# Shaping a minibinder against PilT

The target is a protein from Pseudomonadota annotated as the pilus retraction motor PilT, and its sequence may represent just one domain.

Target sequence: MRILLDSHLLVWISEESPRLPKIVERLLEDGEHRFFFSAASLWELAIKSALGKSDYHVDVMQLYSELLDNEYEELPLSSRHAFALAGLPPIHKDPFDRMLIAQSISEGMLLLTSDETIARYNGTIKLAR

The starting binder has 69 residues: SDLYDFMIALFADMLRNYDAEELKEYARAFEKQFAGNDILSEFFREVIKSKNKEEIREAFERFRERALS

The target's site spans helices and loops, with a hydrophobic patch (W43, I47, P95, F96, M99), the polar S79 and the positively charged K93 and R98. All structures and binding effects here are computed rather than measured, so they may be mistaken.

Each design makes replacements in the baseline, the best binder up to that point.

## The hydrophobic face of helices 1 and 2

What does A9->L/F30->Y do to the starting binder? Computed binding goes down sharply, and no reliable pose emerges. In the baseline, A9 sits against target A82, while F30 meets target I47 and F96. Leucine may crowd the first spot, or tyrosine may bury a hydroxyl without a partner in the second.

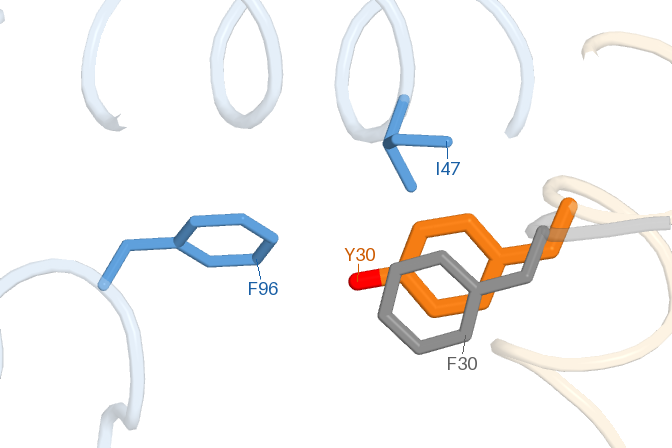
F30->Y beside target I47 and F96, with the old side chain gray, the new one orange and target residues blue. Throughout, dashed lines are the polar contacts of just the one model drawn; the discussion ignores those that don't recur across predictions.

How does L10->N/D13->E fare in helix 1? Predicted affinity is far lower, with the binder's placement uncertain. L10 normally covers target P95 and F96, a nonpolar surface that probably suits asparagine poorly. Glutamate keeps the charge of D13, but its extra length could disturb the salt bridge to target R98.

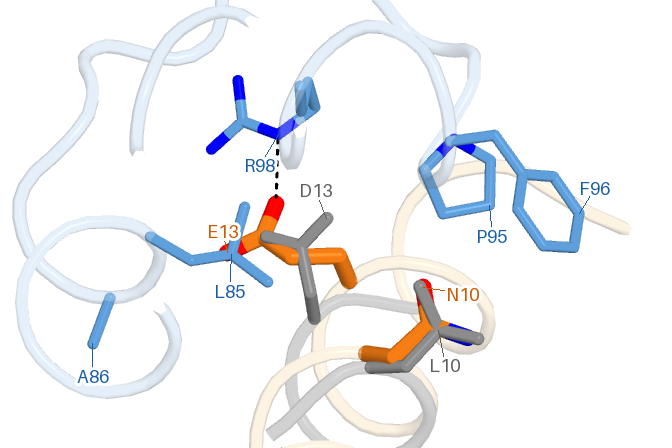
D13->E and L10->N near target L85, P95, F96 and R98.

What follows from L10->K/Y26->F/F30->L? Computed binding drops steeply, leaving no dependable pose. Lysine puts a charge where L10 meets the hydrophobic patch. Helix 2 also loses the hydroxyl of Y26, which lies against target I47 and L51, and the ring of F30. The charge is a plausible culprit, but it is not tested alone.

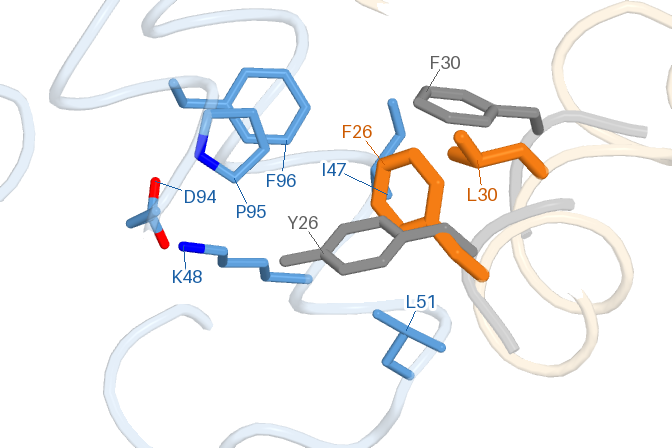
Y26->F and F30->L, overlaid on the earlier pose, near target I47, L51 and F96.

## The connecting loop and its flanking helices

Does N17->Q/Y18->L, where helix 1 runs into a loop, change anything? Predicted affinity is higher, and this design becomes the baseline. N17 only grazes target P90, K93 and R98, whereas the longer Q17 rests against R98. L18 keeps the tyrosine's contact with target K93 but loses P95, which binder Y26 now reaches. A better-seated loop may explain the gain.

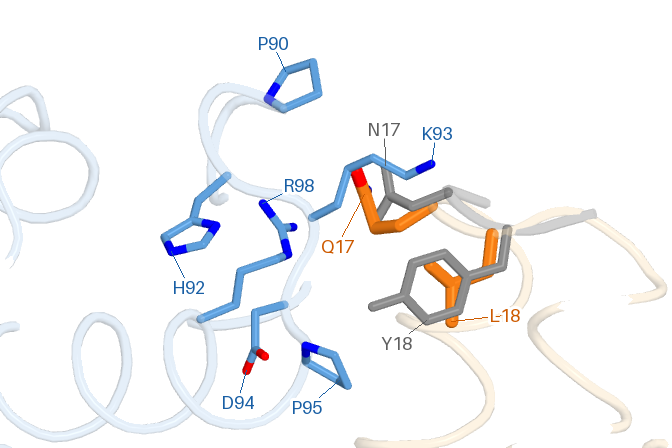
N17->Q and Y18->L near target K93, P95 and R98.

And A9->F/L18->D/E25->F? Computed binding goes down a long way, and the pose is unresolved. Large rings replace A9, next to target A82, and E25, next to target L51, and either could be too bulky. Aspartate might seem a match for target K93, but it gives up the leucine's nonpolar contact.

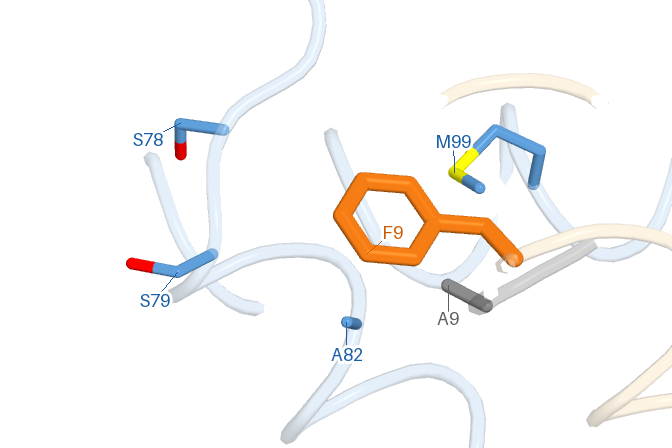
A9->F near target S79, A82 and M99.

What about A9->I/L10->F/Q33->S? Computed binding goes up, and all three replacements carry forward. I9 reaches target F83 as well as A82. F10 spans target W43, P95 and M99, and S33 in helix 2 exchanges the glutamine's contact with target A46 for a hydrogen bond to W43.

Binder L3 and F6 lose touch with target W43, while F6 gains S79 and A82. Fuller coverage of the hydrophobic surface is a likely benefit, though no single replacement can take the credit.

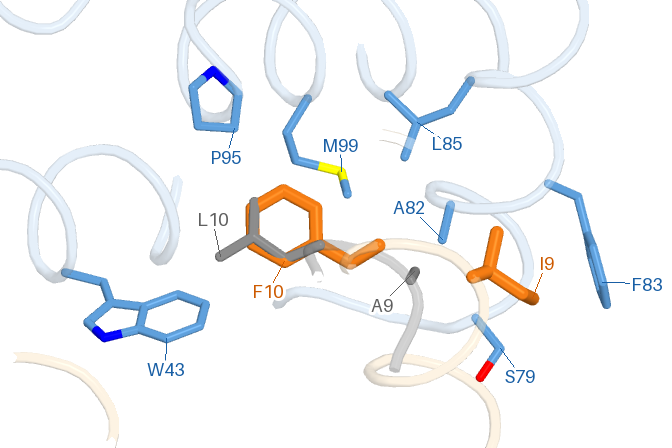
L10->F and A9->I among target W43, A82, F83, P95 and M99.

## The N-terminal end and the middle of the interface

Where does D5->T/F60->H/E61->R lead? Predicted affinity is higher, making this the new baseline. D5 by now only brushes target S79, while the uncharged T5 sits against it. Binder D2 gains hydrogen bonding to S79, and binder F6 and M7 meet target W43. Positions 60 and 61 in helix 4 make no lasting target contact before or after, so any contribution from them is presumably indirect.

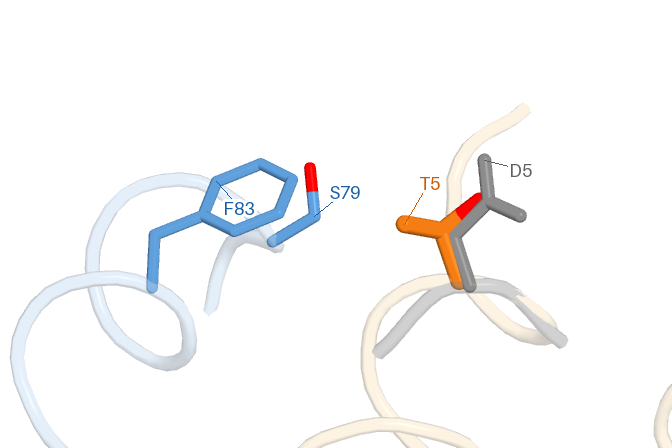
D5->T beside target S79 and F83.

How does the binder respond to D2->H/D13->K/S33->F? Computed binding falls heavily, and no trustworthy pose remains. Lysine at 13 turns a salt bridge with target R98 into likely repulsion. Histidine replaces the aspartate that hydrogen-bonds to target S79, and phenylalanine adds bulk where S33 now just skims target W43 and I47.

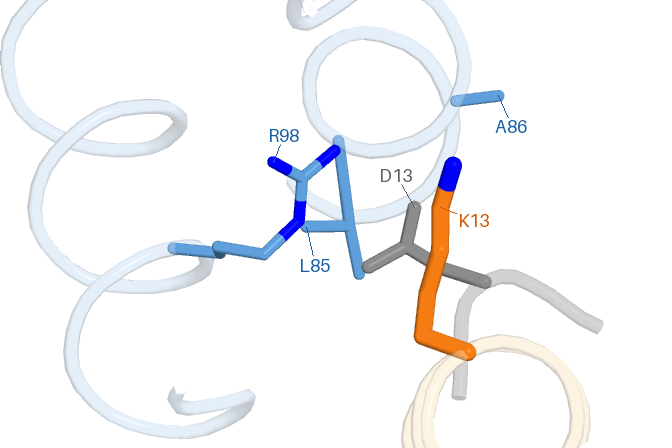
D13->K near target L85, A86 and R98.

What happens with F10->M/Q17->G/Y26->K? Predicted affinity is much lower, and the binder has no well-defined position. The baseline's F10 and Y26 both lie on target P95 and F96, so losing both rings probably strips much of that cover. Glycine also removes the side chain that meets target K93 and R98, and it may loosen helix 1.

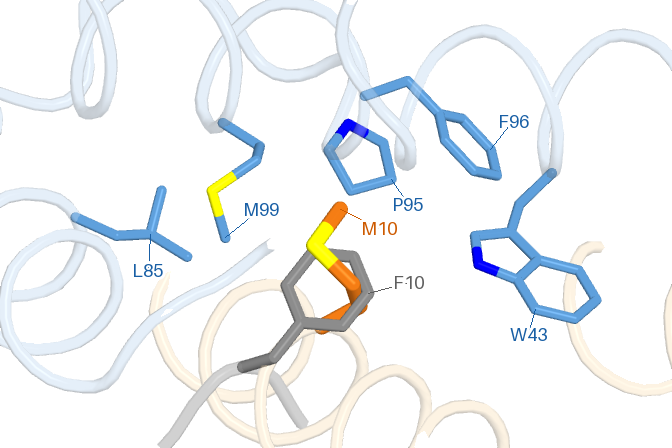
F10->M among target W43, P95, F96 and M99.

Consider M14->F/S33->P: which way does it go? Computed binding goes down by a wide margin. F14 adds target F96 to the methionine's contact with P95, but binder Y26 loses P95 and binder T5 loses target S79. P33 makes no lasting target contact. Proline may distort helix 2, or the new ring may displace Y26.

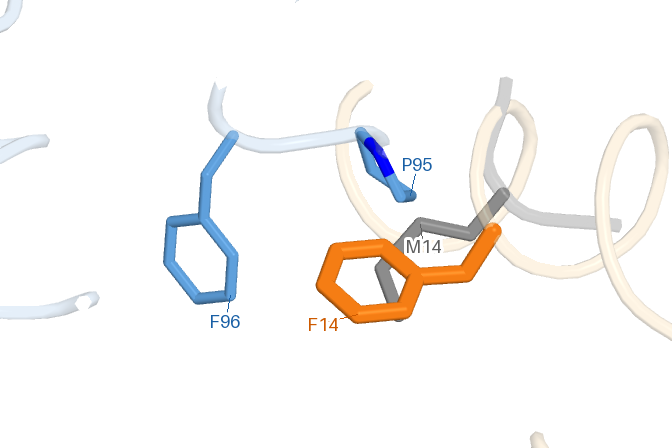
M14->F beside target P95 and F96.

What if F10->L/Q17->N/S33->Q restores three starting residues? Predicted affinity is lower. L10 keeps target W43 but loses P95, F96 and M99, and binder F30 also slips off F96. N17 still meets target K93 and R98, and Q33 rests on and hydrogen-bonds to target W43. The smaller side chain at 10 seems the likeliest cause.

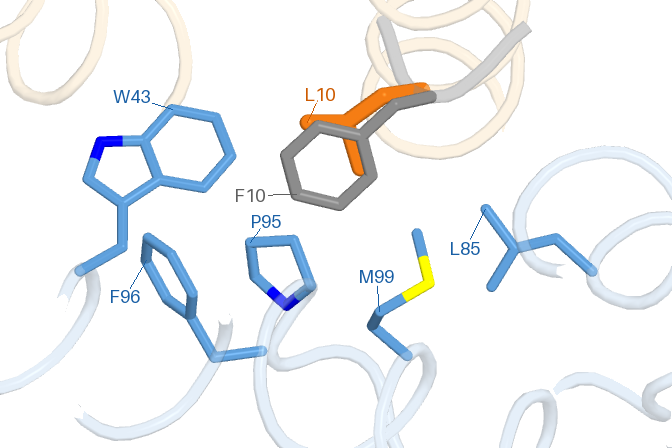
F10->L among target W43, P95, F96 and M99.

## Edges and center of the contact surface

Does D2->E/I8->A make a difference? Computed binding is essentially unchanged, so the baseline stays. E2 still hydrogen-bonds to target S79, with each bond now involving a backbone. Neither residue at 8 holds a target contact. Binder F6 loses target W43 and binder F10 loses target F96, but a new backbone hydrogen bond from F6 to S79 may compensate.

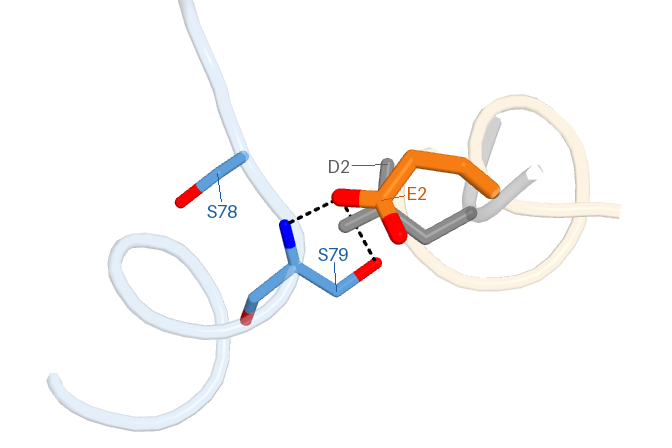
D2->E beside target S78 and S79.

What comes of D2->A/I9->K/F30->Q? Predicted affinity is far lower, without a credible pose. Alanine has no side-chain group for hydrogen bonding to target S79. Lysine brings charge to the nonpolar target A82 and F83, and glutamine replaces a ring nestled against target W43, I47 and F96. Both probably make poor partners for these greasy surfaces.

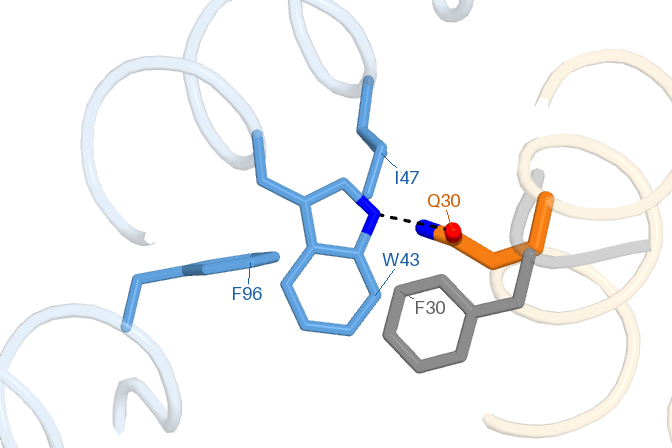
F30->Q near target W43, I47 and F96.

How about L18->F/A29->E/S33->T? Computed binding goes down greatly. Yet each new residue keeps its predecessor's target neighbors: K93 and P95 for F18, I47 and L51 for E29, and faintly W43 and I47 for T33. Those contacts do not explain the drop. Elsewhere, binder Q17, Y26 and F30 lose target K93, P95 and F96 respectively, so added bulk, or a charge against a nonpolar surface, may shift the fit.

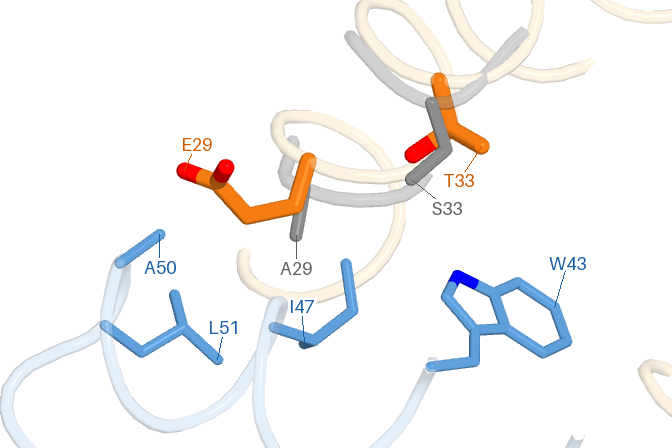
A29->E and S33->T near target W43, I47 and L51.

What is the effect of T5->V/Q17->N? Predicted affinity holds about level, and the baseline is kept. V5 only lightly touches target S79 and F83, and binder F6 loses target W43. N17 keeps the contacts with target K93 and R98, suggesting that either amide serves here and that position 17 was not behind the loss seen with F10->L/Q17->N/S33->Q.

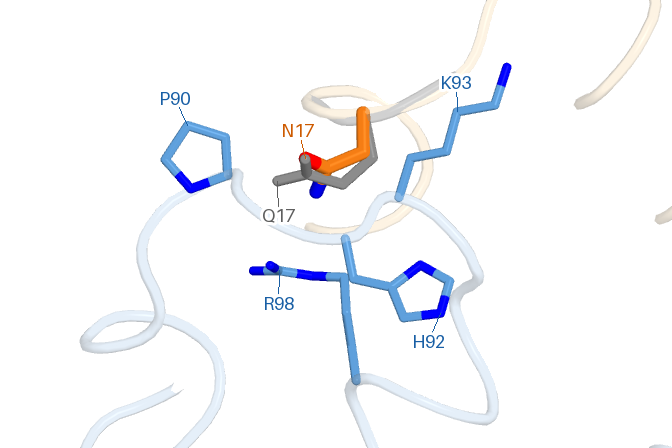
Q17->N near target P90, H92, K93 and R98.

What does I9->F/D13->Y bring to helix 1? Computed binding plunges, and the pose cannot be trusted. Tyrosine lacks the negative charge that pairs with target R98, and phenylalanine may overfill the space beside target A82 and F83.

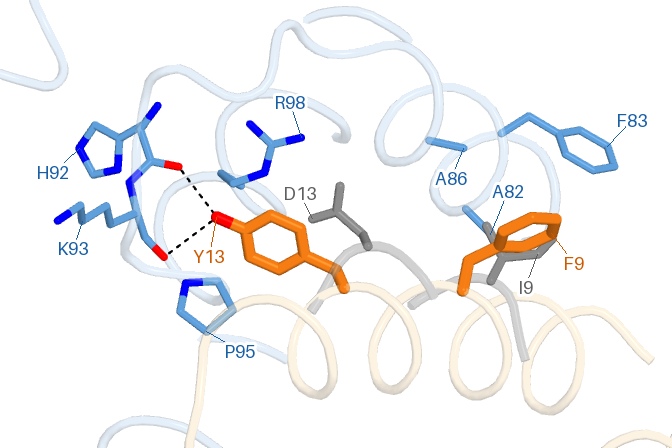
D13->Y and I9->F near target A82, F83 and R98.

## The whole interface

The best design combines N17->Q/Y18->L, A9->I/L10->F/Q33->S and D5->T/F60->H/E61->R. Its predicted affinity is far higher than the starting binder's, and its interface is modelled with confidence.

Its sequence is: SDLYTFMIIFFADMLRQLDAEELKEYARAFEKSFAGNDILSEFFREVIKSKNKEEIREAHRRFRERALS

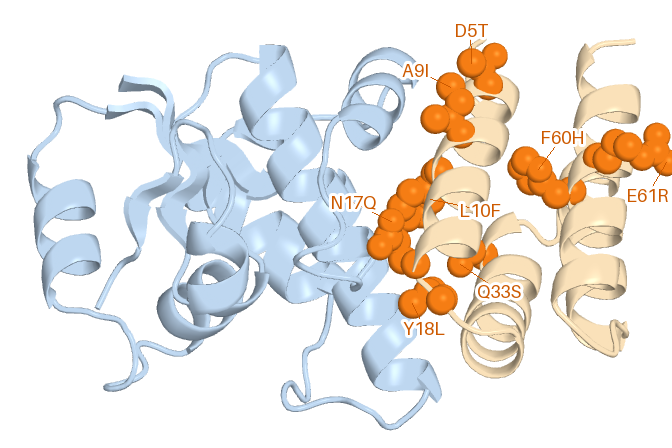
The final complex, with the target pale blue, the binder pale orange and side chains that differ from the start as orange spheres.

Since replacements always come in groups, preferences at single positions are inferences. The predictions favor an aromatic center, with binder F6, F10, Y26, F30 and F34 covering target W43, I47, P95, F96 and M99, helped by binder M7 and M14. They favor isoleucine at binder position 9 against target A82 and F83, leucine at 18, and small residues at 29 and 33.

Around the rim, they favor binder D13 paired with target R98, and binder E22 and E25 paired with target K93 and K53. An amide suits binder position 17, and either acidic residue at 2 can hydrogen-bond to target S79.

Designs do poorly in these predictions when they put polar or charged side chains at binder positions 9, 10, 26, 29 or 30, a large ring at 9, or proline in helix 2. Every design that replaces D13 or F30, even conservatively, has much lower predicted affinity, so both are best left in place.